# Fitting a minibinder to a DUF7355 domain-containing protein

The binder covered a largely helical surface of its target, a DUF7355 domain-containing protein. Hydrophobic side chains ran through the middle of this surface, with polar residues and loops around them. All structures and binding effects described here were computed, and none was measured.

Target sequence: MGIHTEVSPGLSSFRKVAEVVVAQVADNYLFVPATAPTYAQIHADIVGALQILWKNLEFKVTPSFNSFSMSFDFRLDIDKDDPIFFSVIYSWDNSDF

Starting sequence of the 90-residue minibinder: SKKRDKQLLLLNLSAAVILLVNNSSKKKIKRIINAIKEVIKEFGEIGFDEDDYKEAKKIVEDIAKEYDVSDEQEEYLKEIIKELEEFYNQ

Modelled complex:
Amino acid sequence: MGIHTEVSPGLSSFRKVAEVVVAQVADNYLFVPATAPTYAQIHADIVGALQILWKNLEFKVTPSFNSFSMSFDFRLDIDKDDPIFFSVIYSWDNSDF
Amino acid sequence: SKKRDKQLLLLNLSAAVILLVNNSSKKKIKRIINAIKEVIKEFGEIGFDEDDYKEAKKIVEDIAKEYDVSDEQEEYLKEIIKELEEFYNQ
Repeated sequence: MGIHTEVSPGLSSFRKVAEVVVAQVADNYLFVPATAPTYAQIHADIVGALQILWKNLEFKVTPSFNSFSMSFDFRLDIDKDDPIFFSVIYSWDNSDF
Repeated sequence: SKKRDKQLLLLNLSAAVILLVNNSSKKKIKRIINAIKEVIKEFGEIGFDEDDYKEAKKIVEDIAKEYDVSDEQEEYLKEIIKELEEFYNQ
């Protein structure tokens, strides 16, 4: 991540909410084969949940996947001149089991 | 701005409380409670006045009314309100 927003008030809470949503969605796909359609569904489910929770907020979620983890890069367009960037990483060996 | 930062924190408090009352898994609830605690901590870092407390409390209470919360969920929400009150008084 080339932009550090973690120390600004309010920005950490966005990442924490996103982390919860990512983990909850990922839990629905435990033991589902890790294929491109599965990852597309996970991405769509995350976006859909956050569109409800962050209504009236413009944001984008860019996924990237490997065999061990998922990474979601968030861009939140809260101010026209000051977008917020952060990443959430979820590992399939997470102890949420 | 400080006013905008507070509005964003209230948005994420509302989001986390909605997630809390829509979950029954103890692991997921624990993760959500940790997120709520981080929101409350960030309120303390930017300043938390009586009007902020009243607005945050109203958000939690309105969500509790809207959803069919269990007795356990209600106890979690009462503890959240108590923590907000303690932080405001500092």

The target's hydrophobic strip comprised F14, V17, V20, V21, L53 and W54. Its P9, G10, S12 and S13 lay toward one end, Q24 and D27 toward the other, and K16 on the flank. The binder's first helix presented L8, L11, N12, A15, I18 and L19 to the strip, while its second helix ran alongside. Each trial modified the running best, initially the starting design, and every substitution was in the binder.

## Trial 1: I32F

The modeled complex suggested that I32F loosened binding relative to the starting design. On the binder's second helix, I32 had rested against target V20. Phenylalanine kept that contact and reached target Q24, while binder R31 gained a salt bridge with target D27. More contacts did not make a better design, perhaps because the ring was too bulky for this partly polar edge.

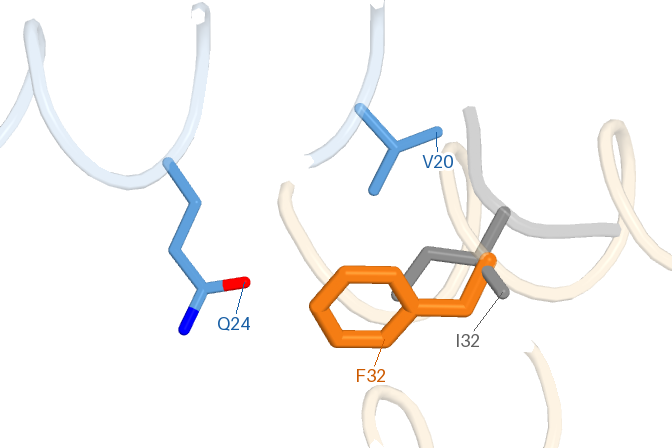
I32F beside target V20 and Q24, with the old side chain in gray, the new one in orange and target residues in blue. The close-ups each come from a single predicted structure, whose polar contacts are dashed; the description keeps to bonds found in a majority of the models.

## Trial 2: L19K

In the L19K variant, predicted recognition of the target was far poorer. L19, on the first helix, had nestled among target V20, V21 and L53, whereas the lysine variant could not be placed reliably. The likely cost was burying a charge among side chains that could not replace its surrounding water.

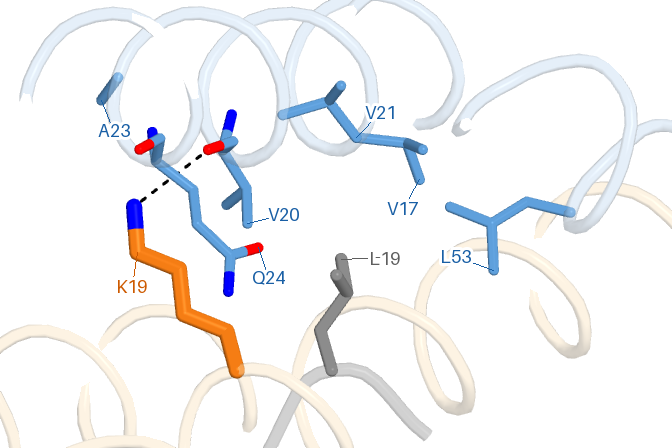
L19K with target V17, V20, V21, A23, Q24 and L53.

## Trial 3: D5E+N23A

The computed outcome of D5E+N23A for engagement of the target was an improvement. On the first helix, D5 had only grazed target P9, and the longer glutamate hydrogen-bonded to target S8. In the binder's loop, N23A gave up a hydrogen bond to target Q24 and left no lasting contact. Elsewhere, binder L11 met target F14, and binder E42 gained packing against target P9 and a salt bridge with target K16. Neither substitution could be credited alone, and both were carried into the running best.

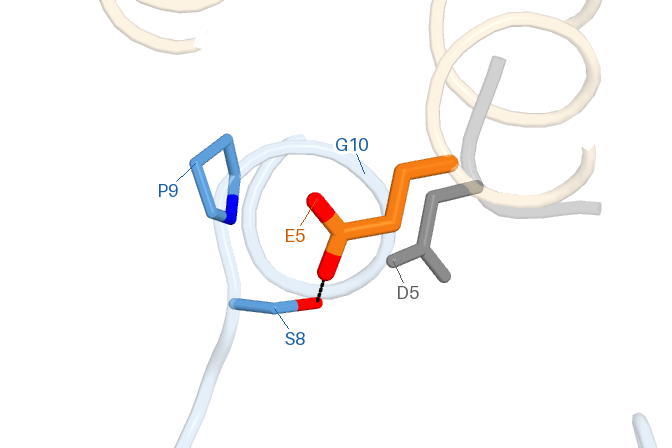
D5E with target S8, P9 and G10.

## Trial 4: I32T

Under I32T, predicted affinity for the target went up. This second-helix position traded packing against target V20 for a hydrogen bond to target Q24. Threonine is smaller than isoleucine and carries a hydroxyl that can pair with an amide. Taken with I32F, the result suggested that a compact polar group suited this edge better than hydrophobic bulk. I32T joined the running best.

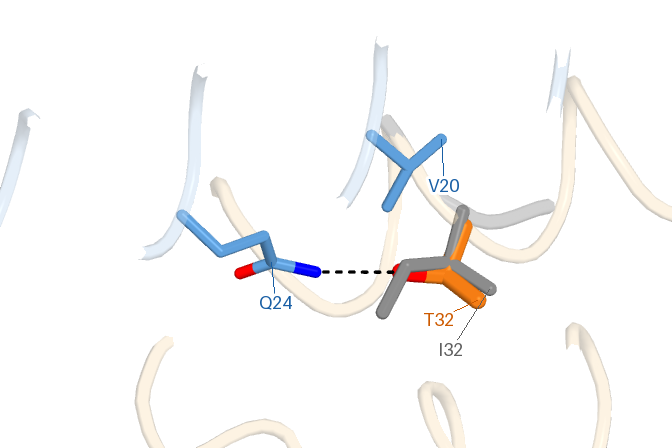
I32T with target V20 and Q24.

## Trial 5: E38Q

The modeled complex suggested that E38Q left binding about where it was. On the second helix, E38 had formed a salt bridge with target K16, and the neutral glutamine simply lay against that lysine. The charge pair apparently contributed little, as is common where water competes for both partners. The substitution was not kept.

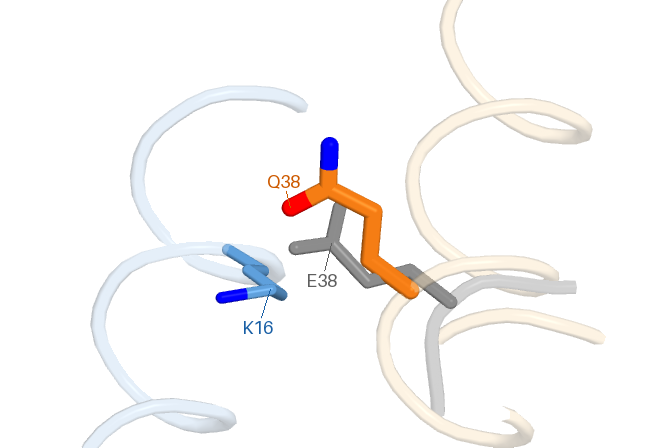
E38Q with target K16.

## Trial 6: A15L

In the A15L variant, modeled recognition of the target was much poorer. The methyl group of A15, on the first helix, had fitted against target V17 and L53. With leucine, no dependable binding arrangement emerged. The neighbors were hydrophobic, so the trouble was probably size: an alanine at an interface can mark a place where two proteins approach too closely for anything larger.

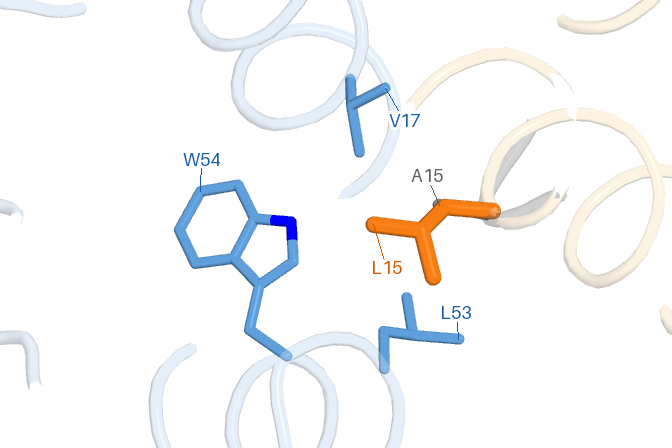
A15L with target V17, L53 and W54.

## Trial 7: N12M

The predicted outcome of N12M for engagement of the target was a loss. N12, on the first helix, had hydrogen-bonded to target S13 and W54 while touching target S13, F14 and V17. Methionine packed against all of them but made neither hydrogen bond. Binder E5 and L8 also lost contacts with the target's S8 to G10 loop, although binder L11 gained one with target L57 and binder E42 bonded to target S13. Packing alone seemed a poor replacement for the asparagine amide.

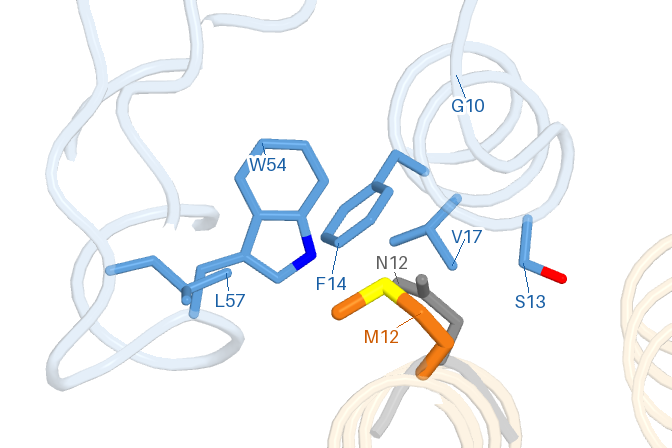
N12M with target G10, S13, F14, V17, W54 and L57.

## Trial 8: K28D

Under K28D, computed affinity for the target held roughly steady. K28, on the second helix, had leaned on target Q24 and hydrogen-bonded to target N28. Aspartate kept the first contact, lost the second and brought a negative charge near target D27. Solvent at this edge may have softened the repulsion. The running best was unchanged.

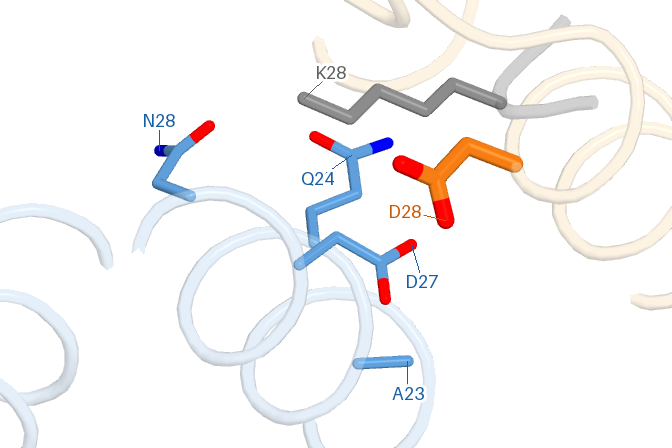
K28D with target A23, Q24, D27 and N28.

## Trial 9: N12K+A15V

Modeling suggested that N12K+A15V, versus the running best, greatly loosened binding. Binder N12 had supplied hydrogen bonds to target S13 and W54, and binder A15 had sat against target V17 and L53. The variant's position on the target was too uncertain to assign new contacts. A charge beside the hydrophobic strip, a branched side chain in a tight space, or both could have been responsible.

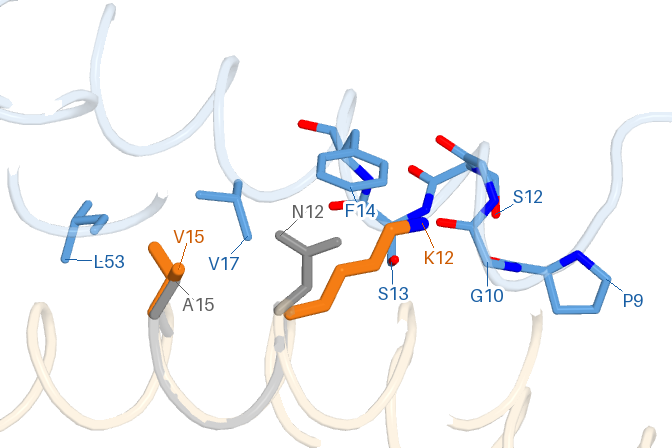
N12K+A15V, laid onto the earlier design's pose, with target residues including S13, F14, V17 and L53.

## Trial 10: E5Y+E42L

In the E5Y+E42L variant, predicted recognition of the target was essentially intact. On the first helix, tyrosine replaced hydrogen bonds to target S8 and the G10 backbone with packing against S8. On the second, leucine lost a hydrogen bond to target S12 but lay against target P9, S12 and S13. New packing may have offset the lost bonds, or one substitution may have masked the other. Neither was carried forward.

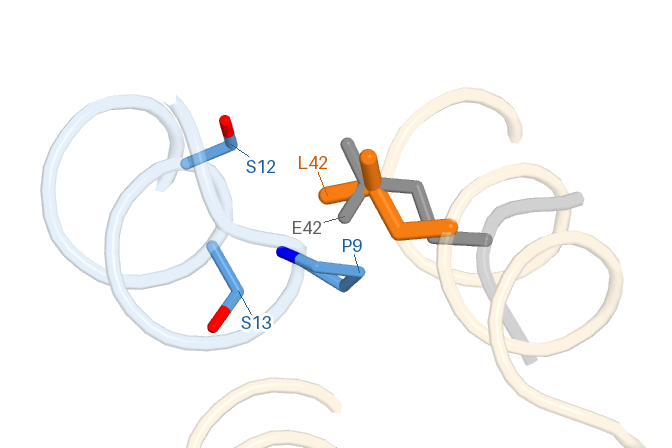
E42L with target P9, S12 and S13.

## Trial 11: L9F

The computed outcome of L9F for engagement of the target was no appreciable change. L9, on the first helix, had touched target P9 and G10, while phenylalanine found no consistent partner. Binder V39 meanwhile gained contacts with target S13 and K16. Either these compensated or the leucine contacts had mattered little. The running best kept L9.

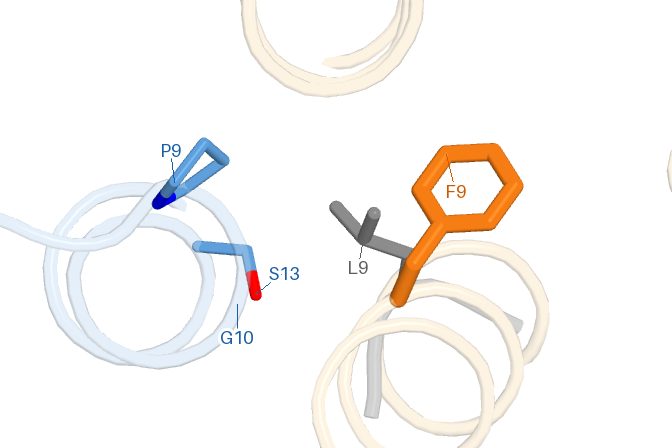
L9F with target P9, G10 and S13.

## Trial 12: A15M

Under A15M, predicted affinity for the target went down sharply. Methionine touched target V17 and L53 just as alanine had, and binder L8 gained a contact with target L11, so the contacts alone did not explain the loss. Read alongside A15L, it suggested that even a flexible side chain was too large here.

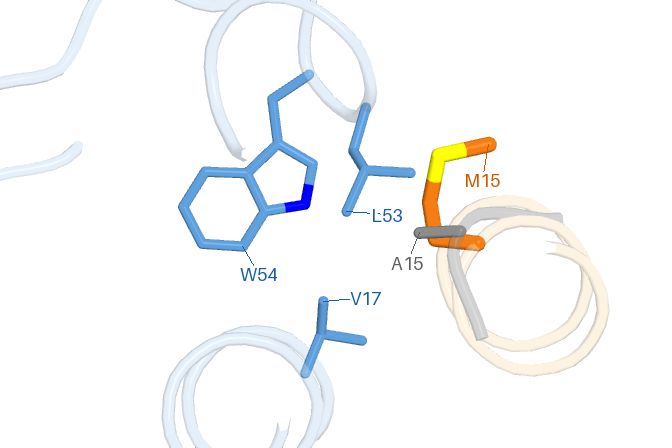
A15M with target V17, L53 and W54.

## Trial 13: L9D+I18V

The modeled complex suggested that L9D+I18V made little difference to binding. On the first helix, L9D exchanged packing against target P9 and G10 for a hydrogen bond to target S13, and the shorter V18 still reached target L53. Binder L11, V39 and E42 gained packing against target L57, S13 and S12, respectively, while binder E5 and L8 lost contacts with the target's S8 to G10 loop. Gains and losses seemed to balance, and the pair was not kept.

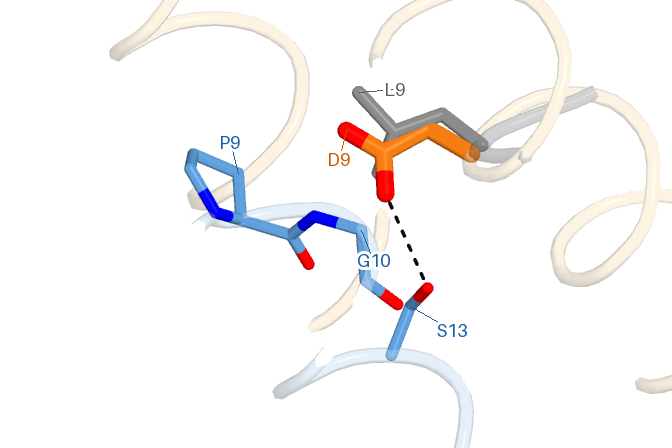
L9D with target P9, G10 and S13.

## Trial 14: A15F

In the A15F variant, computed recognition of the target was far poorer. The ring retained alanine's contacts with target V17 and L53 and added target W54, but binder N12 lost its hydrogen bond to that tryptophan. Bulk at position 15 plausibly disturbed the fit of its neighbor one helical turn away.

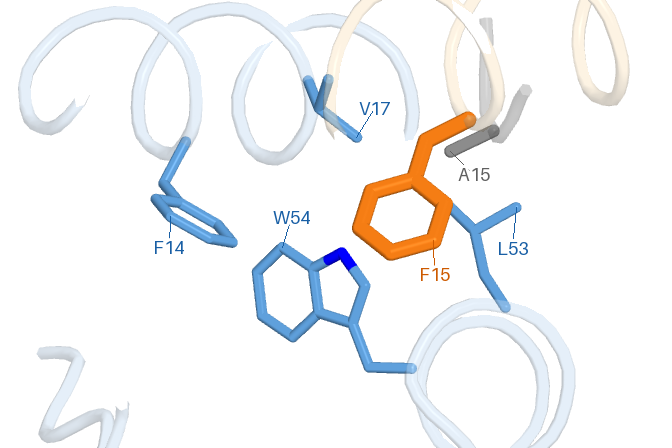
A15F with target F14, V17, L53 and W54.

## Trial 15: I46L

For engagement of the target, the predicted outcome of I46L was essentially no change. Both isomers rested against target P9 from the binder's second helix, suggesting that this contact was insensitive to where the side chain branched. The running best kept I46.

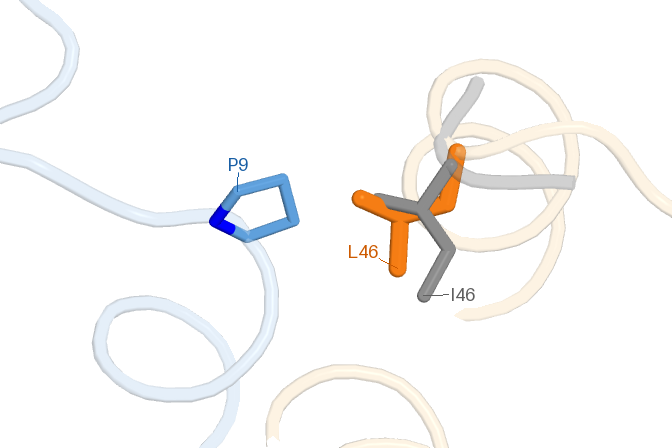
I46L with target P9.

## Trial 16: N12H

Under N12H, expected affinity for the target fell steeply. Asparagine had linked the first helix to target S13 and W54, but histidine yielded no trustworthy model of the complex. Histidine can also donate and accept hydrogen bonds, so the position probably required the size and geometry of asparagine as well as its polarity.

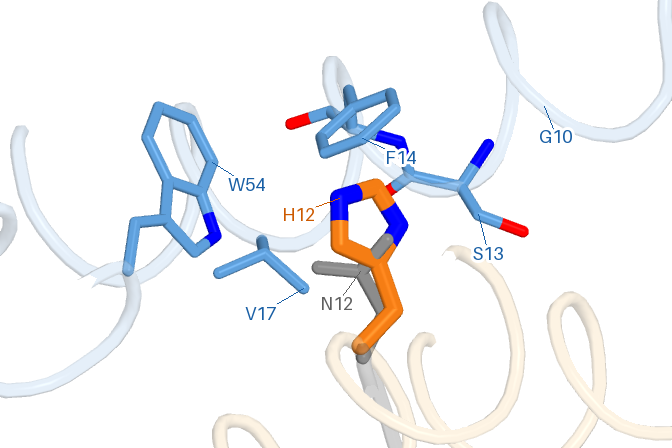
N12H with target G10, S13, F14, V17 and W54.

## Trial 17: E42D

The modeled complex suggested that E42D, versus the running best, tightened binding. On the second helix, E42 had touched target P9 and hydrogen-bonded to target S12. Aspartate settled against target G10 and L11 and bonded to both the backbone and side chains of target S12 and S13. These serines begin a helix, where free backbone NH groups welcome a carboxylate, and the shorter side chain probably positioned that charge better.

Contacts also shifted elsewhere. The backbone of binder S1 bonded to target D79, and binder R4 bonded to the backbone of target N56. Binder L8 left target G10 and met target L57, while binder E5 lost its bonds to target S8 and G10. E42D joined the running best.

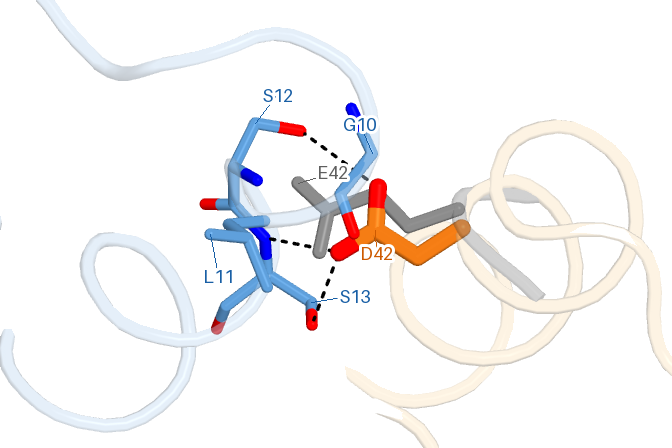
E42D with target G10, L11, S12 and S13, with the old binder laid onto the new pose.

## The overall best design

The best design carried D5E+N23A+I32T+E42D and was predicted to bind far better than the start, with a confidently modeled interface. The hydrogen bonds first seen for binder E5 and T32 were absent from this model, so explanations based on them remained tentative.

Final sequence: SKKREKQLLLLNLSAAVILLVNASSKKKIKRTINAIKEVIKDFGEIGFDEDDYKEAKKIVEDIAKEYDVSDEQEEYLKEIIKELEEFYNQ

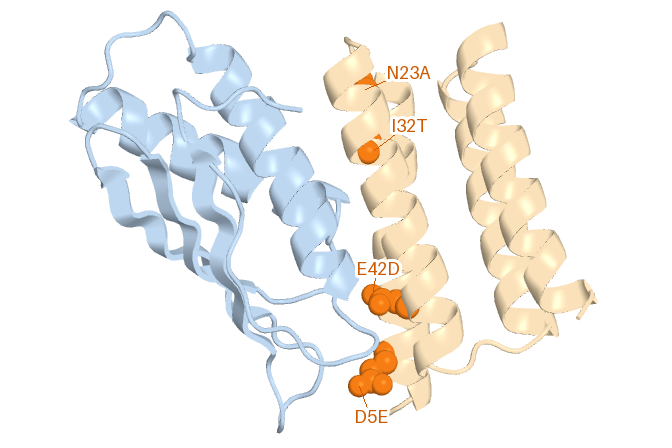
The whole final complex, with the target in pale blue, the binder in pale orange and the side chains changed by D5E+N23A+I32T+E42D as orange spheres.

## What this target wants from a binder

The predictions favored a closely fitted center on the binder's first helix: asparagine at 12 to hydrogen-bond with target S13 and W54, alanine at 15 against target L53, and a hydrophobic leucine at 19 among target V20, V21 and L53. On the second helix they favored short polar side chains, namely aspartate at 42 for target S12 and S13, and threonine at 32 near target Q24. D5E+N23A was favored as a pair. Binder positions 9, 18, 28, 38 and 46 tolerated the substitutions tried, without clear gain.

The predictions argued against enlarging binder A15, replacing binder N12, placing a charged lysine at position 19 or adding an aromatic ring at position 32. They favored preserving the fit at the center and refining the polar contacts around it.